# Nanobody variants against a butterfly RNA-directed DNA polymerase

The target was an RNA-directed DNA polymerase from Papilionoidea, the butterflies, possibly a single domain of it. Every structure and binding outcome here was computed rather than measured.

Target sequence: MAETPADFPVDVDLIASATKRDRTLSRVSHYVLSGWPDRVTDSELRPYWLHRSELSFHEECILFGCRVVVPPSLREPCLGALHKTHAGVVQTNALARSYVWWPQLNHDI

Starting nanobody, numbered sequentially along its chain: QVQLQESGGGSVQAGGSLKLSCAASGRTSSILAMGWFRQAPGQDREFVATIYGKSFTEYADSVKGRFTISRDNAKNTGYLQMNSLKPEDTAVYYCAAQEPLRFMREEDVDYWGQGTQVTVSS

Structure prediction before any mutation:
């Protein structure tokens, strides 16, 4: 079932489309569904492999716990959308950490 | 609160190229997606392309591989590079912008440009 709350700033259909087209996340979704290898050497896969027990695949999106994994191509506008619903950097960062995830999210906030 | 102004339309022979521009003014920081629609005489307005943020793009099947959408956020300007033009591409092209981050649909567009004519002759 969908984990996104009613006030999520990005349409899950758009995230699903971008996930399918992303080289790294399409590989991550494959491993989530089929099983991970014991190790990965690709530096782009490494952060996802480290969190592999928390990743799931639902409605064509990758989830980190309850948070939606946002593909790189949508990260900047996703943060923009979150900022529009809240005035401050602190509130925007707290909201982002509640709904979305990607490696180095805290650096991008 | 946002105004869009297209430019770069005109006439070209089939196989030619044109580059459309859409300059945004006003509260442009609120725009998360920019796109293009087109309307041929006697037809409904149809989707052409959208860019979300800086890099995520969607295209209508009829233009995929021939058209390239891009955006220069520093200039608040979107572009549509149209290559390998066909007579079927003849239409008024409208710049569109929206504030929400979702698939751009005609009924949900927040801001429209005035349109620029593109004519492709055989």
């Amino acid at each position: 079932m969908a984990e996104t709350p009613a006030d999520f700033p990005v349409d899950v259909d758009l995230i699903a489309s971008a996930t399918k087209r992303d080289r790294t996340l399409s590989r991550v979704s494959h491993y989530v569904l089929s099983g991970w290898p014991d190790r990965v050497t690709d530096s782009e896969l490494r952060p996802y492999w480290l969190h592999r027990s928390e990743l799931s695949f639902h409605e064509e999106c990758i989830l980190f716990g309850c948070r939606v994994v946002v593909p790189p191509s949508l990260r900047e506008p996703c943060l923009g959308a979150l900022h529009k619903t809240h005035a401050g950097v602190v509130q925007t960062n707290a909201l982002a950490r509640s709904y979305v995830w990607w490696p180095q999210l805290n650096h991008d906030i | 609160q946002v105004q869009l102004q297209e430019s770069g339309g005109g006439s070209v022979q089939a196989g030619g190229s044109l580059k459309l521009s859409c300059a945004a003014s006003g509260r442009t920081s609120s725009i998360l997606a920019m796109g293009w629609f087109r309307q041929a005489p006697g037809q409904d307005r149809e989707f052409v392309a959208t860019i979300y943020g800086k890099s995520f793009t969607e295209y209508a099947d009829s233009v995929k591989g021939r058209f390239t959408i891009s955006r220069d956020n520093a200039k608040n300007t979107g572009y549509l590079q149209m290559n390998s033009l066909k007579p079927e591409d003849t239409a008024v092209y409208y710049c569109a912008a929206q504030e929400p981050l979702r698939f751009m649909r005609e009924e949900d567009v927040d801001y429209w440009g005035q349109g620029t004519q593109v004519t492709v002759s055989s």

The target's site combined a loop (Pro9 to Asp11) with helical stretches at Asp13 to Arg21 and Ser73 to Lys84. The nanobody met it through CDR1 (Ser30, Leu32), CDR2 (Tyr52, Phe56 to Glu58) and CDR3 (Glu99, Leu101 to Phe103). Each variant carried two swaps in the nanobody and was compared with the current lead, initially the starting design.

## Glu58Leu and Arg102Trp

Glu58Leu with Arg102Trp was strongly disfavored by the calculation. Glu58 had formed a salt bridge with the target's Arg21, and Arg102 had rested against its Asp11. The variant could not be placed reliably, perhaps because both swaps put hydrophobic groups opposite charges.

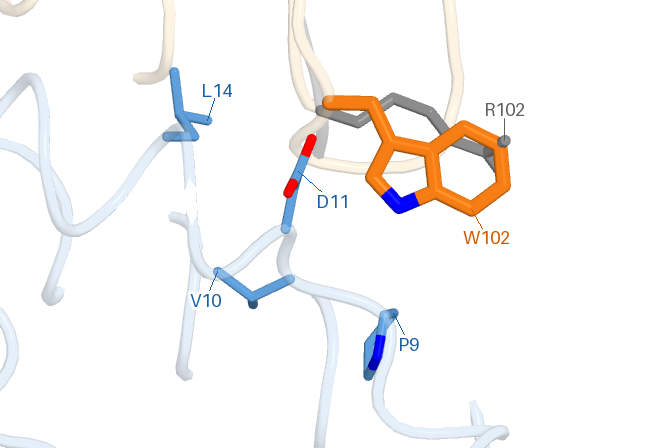
Arg102Trp near the target's Pro9, Val10, Asp11 and Leu14, with the old side chain gray, the new one orange and target residues blue. Dashes in these pictures mark polar contacts in a single prediction; some don't hold up in repeat predictions, and the text doesn't count them.

## Ser30Asn and Tyr52Trp

Ser30Asn and Tyr52Trp were predicted to impair binding severely. Ser30 had made a backbone hydrogen bond to the target's Lys84, while Tyr52 lay against its Leu14. Tryptophan may have been too bulky, but no dependable complex emerged to show this.

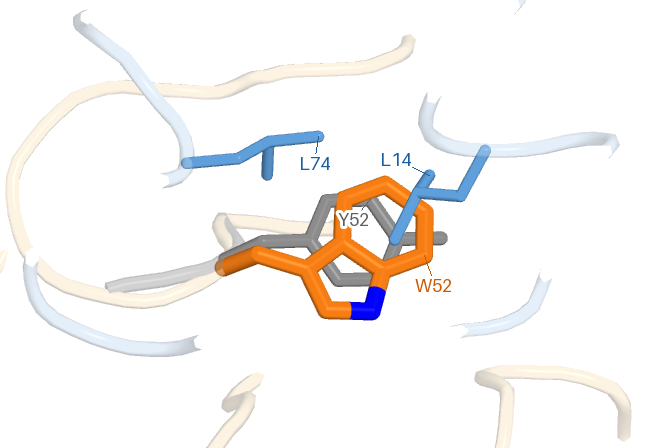
Tyr52Trp, overlaid on the earlier pose, near the target's Leu14 and Leu74.

## Leu32Val and Leu101Gly

Combining Leu32Val with Leu101Gly was predicted to be very harmful. Leu32 had touched the target's Ala81. Leu101 had nestled among its Val10, Leu14 and Pro77, with a main-chain hydrogen bond to Asp11. The new binding mode was uncertain; glycine probably left that hydrophobic patch uncovered and loosened CDR3.

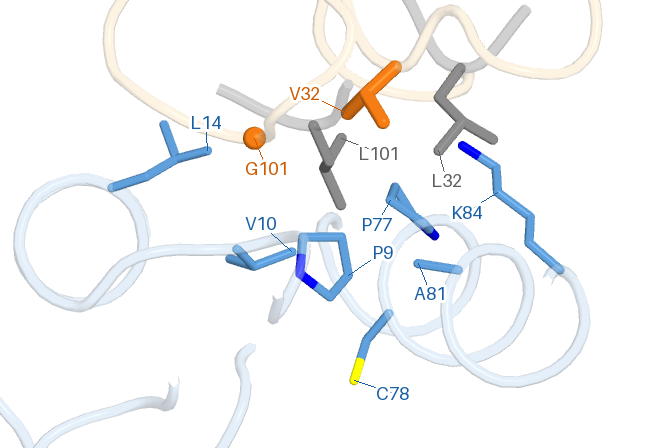
Leu101Gly and Leu32Val with the target's Val10, Leu14, Pro77 and Ala81.

## Leu32Ile and Leu101Phe

The calculation heavily disfavored Leu32Ile with Leu101Phe. Ile32 still met the target's Ala81, and Phe101 kept leucine's contacts while adding Pro9, Leu74 and Cys78. The binder's Lys54 also settled against Glu76. These contacts did not explain the loss, and showed that touching more of the target need not mean a better fit.

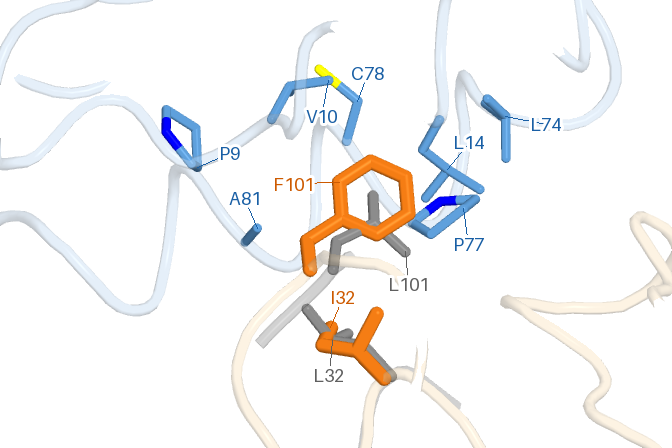
Leu101Phe and Leu32Ile with the target's Pro9, Leu14, Leu74, Cys78 and Ala81.

## Lys54Ser and Glu99Asp

Lys54Ser together with Glu99Asp was predicted to improve binding, and this variant became the current lead. Lys54 had only grazed the target's Glu76, whereas Ser54 hydrogen-bonded to it through both backbone and side chain. Neighboring Ser55 gained a hydrogen bond to the backbone of the target's Ser73, and Asp99 kept glutamate's backbone bond to Lys84. A smaller residue at 54 may have let CDR2 sit closer, though neither swap was tested alone.

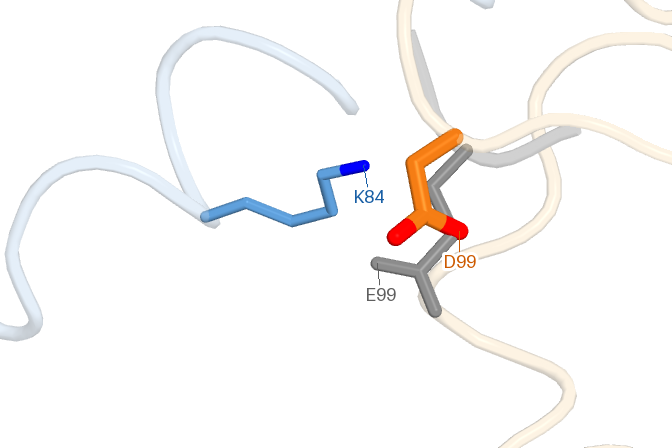
Glu99Asp beside the target's Lys84.

## Leu101Ile and Phe103Leu

Leu101Ile and Phe103Leu were predicted to impair binding greatly. Ile101 held the target's Val10, Pro77 and Asp11 but lost Leu14, perhaps because isoleucine branches closer to the backbone. Leu103 met the target's Asp13 and Leu14, as phenylalanine had. The binder's Ser55 lost its bond to Ser73.

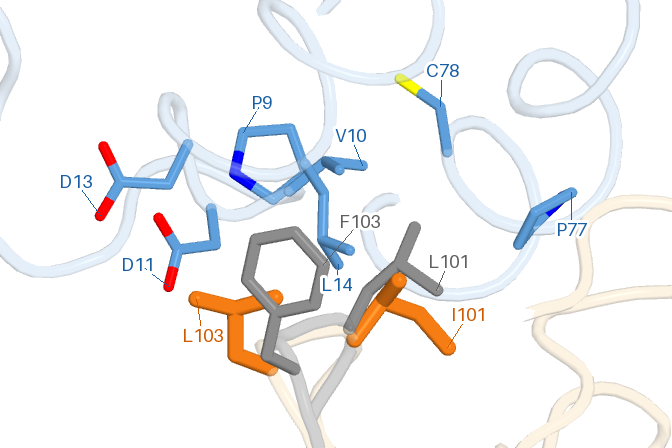
Leu101Ile and Phe103Leu with the target's Val10, Asp13, Leu14 and Pro77.

## Tyr52His and Leu101Glu

Pairing Tyr52His with Leu101Glu was strongly disfavored by the calculation. Both original residues had covered the target's Leu14, and the variant found no convincing position. Histidine offers less hydrophobic surface, and glutamate would bring a negative charge into a nonpolar patch near the target's Asp11; either could have been costly.

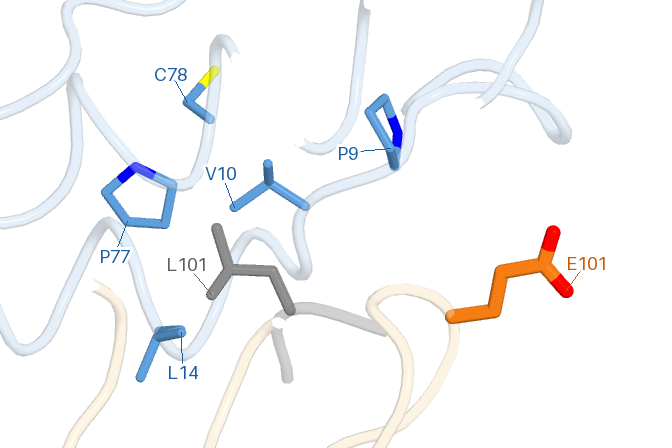
Leu101Glu, overlaid on the earlier pose, near the target's Val10, Leu14 and Pro77.

## Ser54Lys and Phe103Leu

Restoring lysine through Ser54Lys, alongside Phe103Leu, was predicted to be very harmful. Lys54 leaned on the target's Glu76 without serine's hydrogen bonds, and Leu103 kept Leu14 but lost Asp13. The binder's Ser55 and Asp99 also lost their bonds to Ser73 and Lys84, suggesting that the wider interface had shifted.

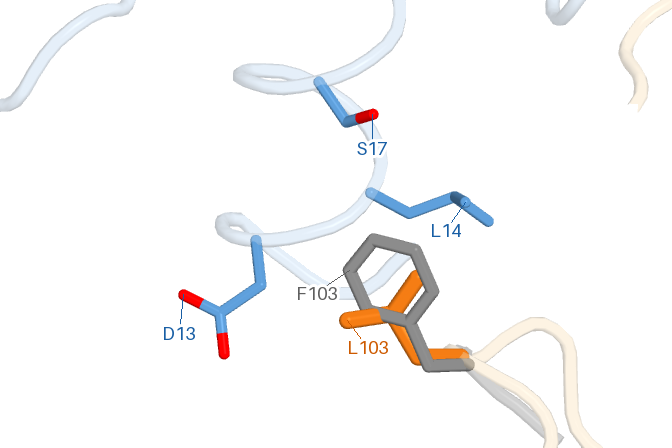
Phe103Leu with the target's Asp13, Leu14 and Ser17.

## Ser55Thr and Phe103Leu

Ser55Thr with Phe103Leu was disfavored by the calculation. Thr55 only brushed the target's Ser73, losing serine's hydrogen bond, while Leu103 retained Asp13 and Leu14. The binder's Arg105 gained a salt bridge to Asp11, but Leu101 traded Leu14 for Cys78, and Asp99 released Lys84. Phe103Leu had now appeared in three poorer variants, suggesting that a broad aromatic face suited this helix better.

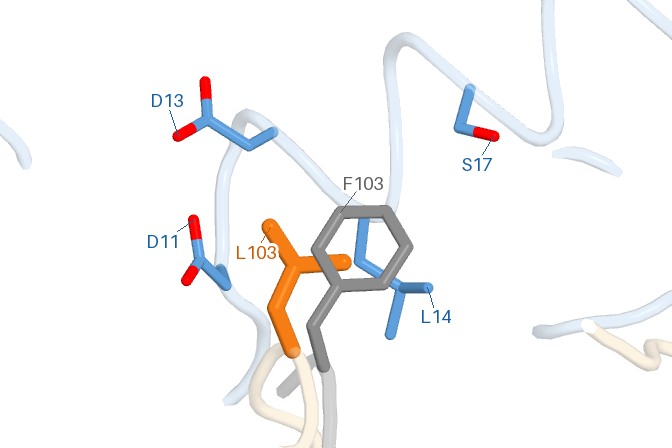
Phe103Leu with the target's Asp11, Asp13, Leu14 and Ser17.

## Gly53Val and Arg102Ile

Gly53Val and Arg102Ile were predicted to impair binding sharply. Gly53 had skimmed the target's Glu76 and Pro77, where valine may not fit. Isoleucine removed the positive charge beside the target's Asp11. With no trustworthy model of the complex, both explanations remained tentative.

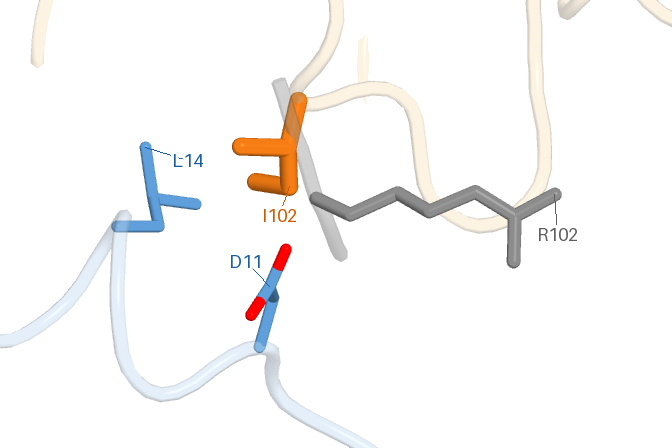
Arg102Ile, overlaid on the earlier pose, near the target's Asp11 and Leu14.

## Leu32Phe and Leu101Val

The calculation strongly disfavored Leu32Phe with Leu101Val. Phe32 spread from the target's Ala81 onto Pro77 and Gly80. Val101 kept Val10, Pro77 and the Asp11 bond but, like isoleucine, missed Leu14. The hydrogen bonds from the binder's Ser55 and Asp99 also disappeared. Extra bulk in CDR1 apparently did not make up for a shorter reach in CDR3.

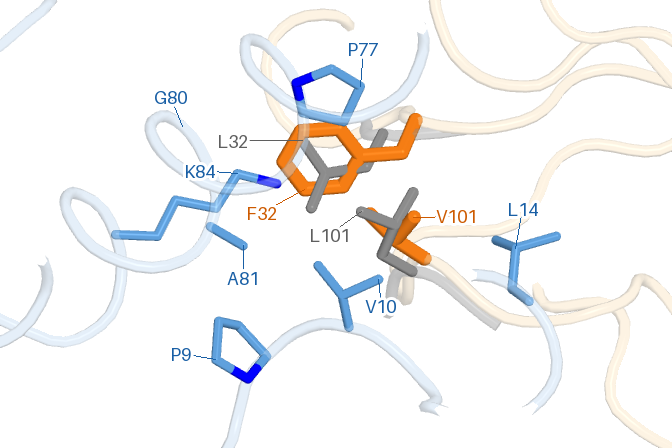
Leu101Val and Leu32Phe with the target's Val10, Leu14, Pro77, Gly80 and Ala81.

## Ser54Gly and Asp99Tyr

Ser54Gly with Asp99Tyr was predicted to be harmless but no real gain, so the current lead stayed. Gly54 gave up the hydrogen bonds to the target's Glu76. Tyr99 exchanged the Lys84 bond for contact with Pro9, and the binder's Leu101 slipped off Leu14. Either tyrosine compensated, or these contacts were individually dispensable; small size at 54 may have mattered more than serine's hydroxyl.

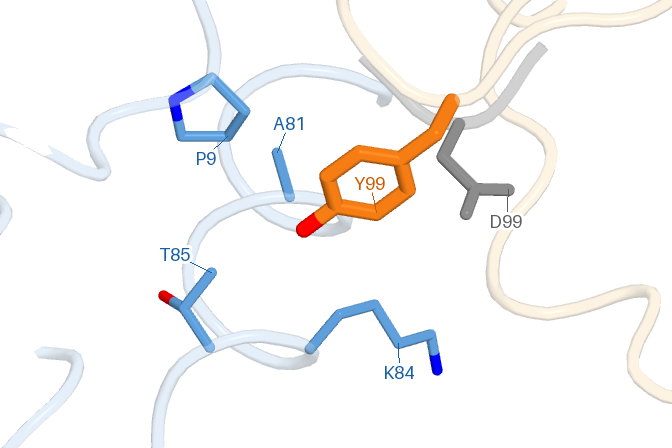
Asp99Tyr with the target's Pro9, Ala81, Lys84 and Thr85.

## Leu32Ser and Leu101Val

Leu32Ser combined with Leu101Val was predicted to be highly harmful. The leucines had covered the target's Ala81 and its Val10, Leu14 and Pro77 patch, and their replacements yielded no credible complex. Val101 had still docked when paired with Phe32, so losing hydrophobic bulk at both positions was plausibly too much.

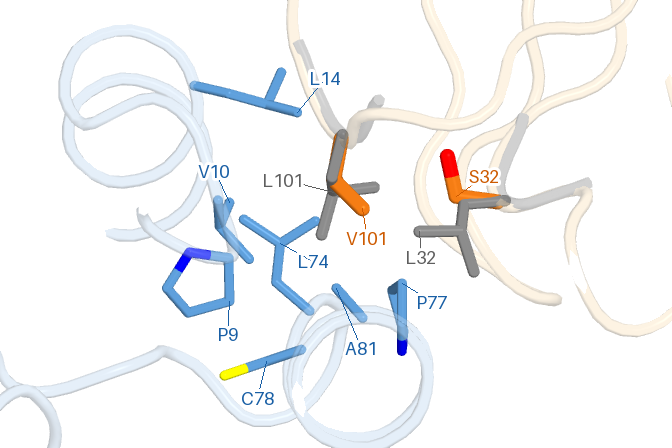
Leu101Val and Leu32Ser with the target's Val10, Leu14, Pro77 and Ala81.

## Ser55Glu and Pro100Arg

The calculation favored Ser55Glu with Pro100Arg, making this variant the current lead. Glu55 lay against the target's Ser73 in place of serine's hydrogen bond. Pro100 had made no consistent contact, and Arg100 only grazed the target's Lys84. These modest changes did not explain the gain. Removing proline may have let CDR3 settle better, but the swaps were not separated.

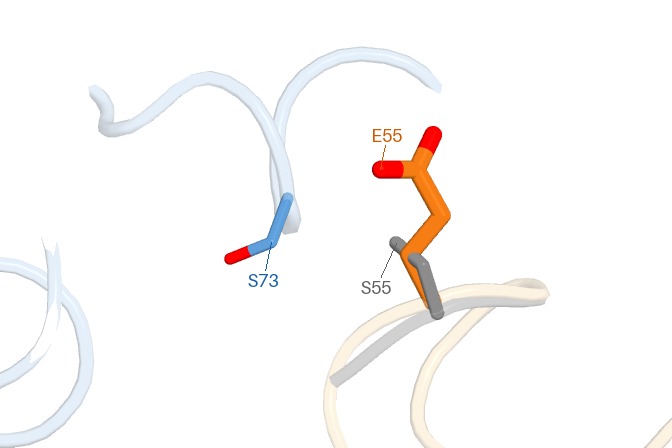
Ser55Glu beside the target's Ser73.

## Glu55Trp and Asp99His

Glu55Trp and Asp99His were predicted to impair binding. Trp55 kept the target's Ser73 and added Pro72, while His99 lost the backbone bond to Lys84 and scarcely reached it. Tyr99 had lost that bond with no net penalty, so its absence alone seemed an insufficient explanation. A large ring may have suited position 55 poorly.

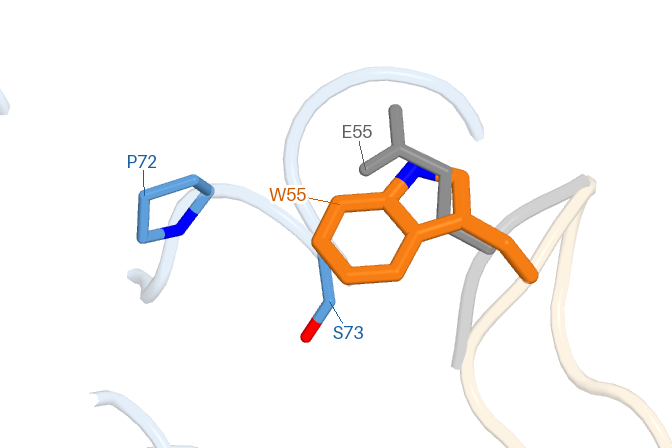
Glu55Trp with the target's Pro72 and Ser73.

## Leu32Ile and Tyr52Ala

Leu32Ile with Tyr52Ala was heavily disfavored by the calculation. Ile32 preserved the contacts Leu32 now made with the target's Gly80, Ala81 and Lys84. Ala52 touched Pro77 instead of Leu14, and the binder's Phe56 lost Ser17 and Arg21. New hydrogen bonds from Ser54, Arg100 and Leu101 to the target's Glu76, Phe8 and Pro9, respectively, did not rescue the variant. Tyrosine's ring may have braced Phe56 as well as covering Leu14.

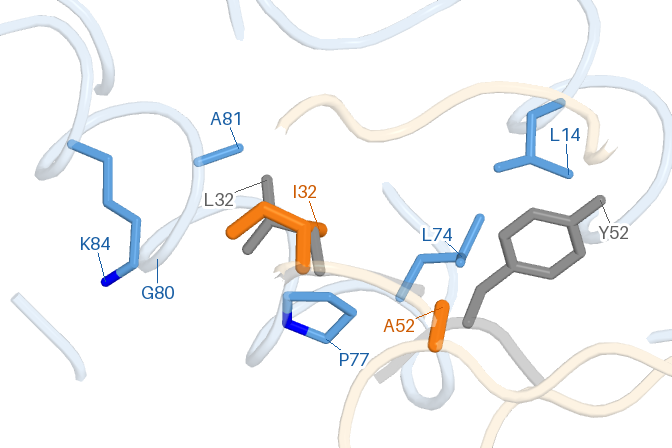
Leu32Ile and Tyr52Ala with the target's Leu14, Pro77, Gly80, Ala81 and Lys84.

## Glu55Asp and Phe56Leu

A large impairment of binding was predicted for Glu55Asp with Phe56Leu. The shorter Asp55 hardly reached the target's Ser73. Phe56 had bridged two target helices, touching Leu14, Ser17, Ala18 and Arg21 on one and Ser73 and Leu74 on the other. Leu56 held only the latter, making the lost bridge the likelier cause.

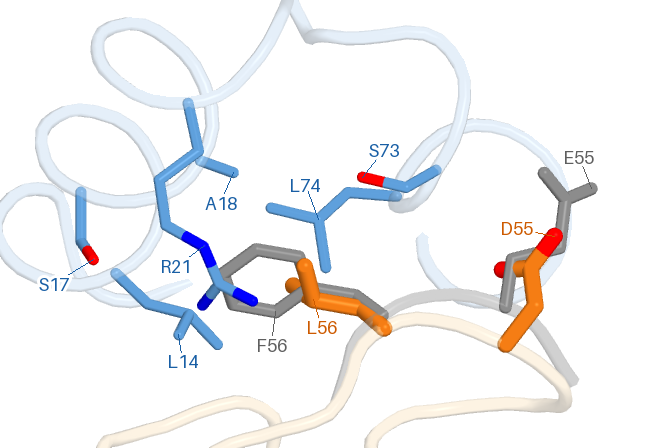
Phe56Leu and Glu55Asp with the target's Leu14, Ser17, Ala18, Arg21, Ser73 and Leu74.

## Leu32Gln and Leu101Phe

Leu32Gln and Leu101Phe were together predicted to be very harmful. Polar Gln32 only skimmed the target's Pro77, Gly80 and Ala81, losing leucine's close contact. Phe101 kept Leu14 and Pro77 and added Pro9, Ile15, Leu74 and Cys78, but lost Val10 and the main-chain bond to Asp11. The ring may have been too large to sit as leucine did.

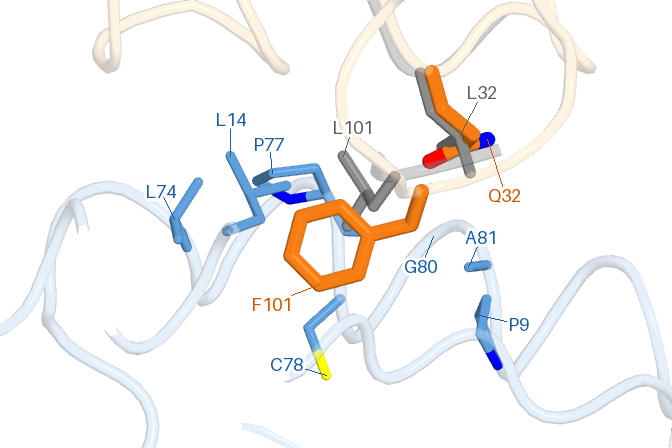
Leu101Phe and Leu32Gln with the target's Pro9, Leu14, Leu74, Pro77, Gly80 and Ala81.

## The resulting design

The best design carried Lys54Ser, Ser55Glu, Glu99Asp and Pro100Arg, and was predicted to bind far better than the starting nanobody. Its confidently modelled interface also had framework Asn73 hydrogen-bonded to the target's Glu76, and Phe103 reaching the target's Ser17.

Final sequence: QVQLQESGGGSVQAGGSLKLSCAASGRTSSILAMGWFRQAPGQDREFVATIYGSEFTEYADSVKGRFTISRDNAKNTGYLQMNSLKPEDTAVYYCAAQDRLRFMREEDVDYWGQGTQVTVSS

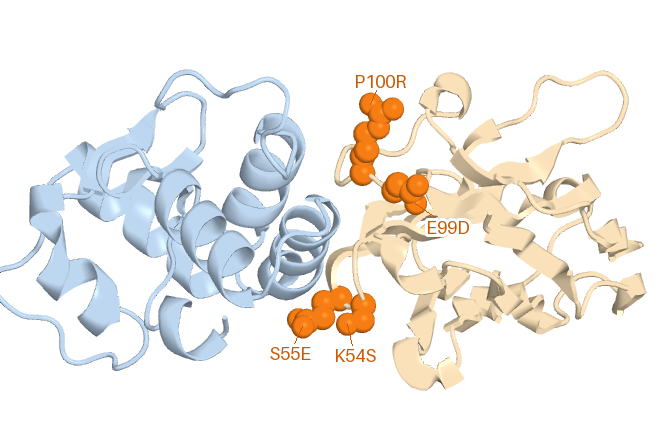
The whole final complex, with the target pale blue, the binder pale orange and side chains that differ from the start as orange spheres.

## What this target wants from a binder

The predictions favored hydrophobic coverage around the target's Leu14, although paired swaps leave each position's share uncertain. On the binder, that meant tyrosine at 52, phenylalanine at 56 spanning both helices, and phenylalanine at 103. It also meant leucine at 101, fitting among the target's Val10, Leu14 and Pro77 with its backbone bonded to Asp11, and leucine at 32 over Ala81.

Around this core, the predictions favored keeping Glu58 and Arg102, opposite the target's Arg21 and Asp11, along with glycine at 53. The predicted gains came at the edges: a small serine at 54 facing the target's Glu76 together with aspartate at 99, then glutamate at 55 together with arginine at 100.

The calculations argued against shrinking the aromatic residues, enlarging Tyr52, putting polar groups on the hydrophobic patches, or replacing Leu101, even with a close relative. Added contacts did not redeem variants that altered this core.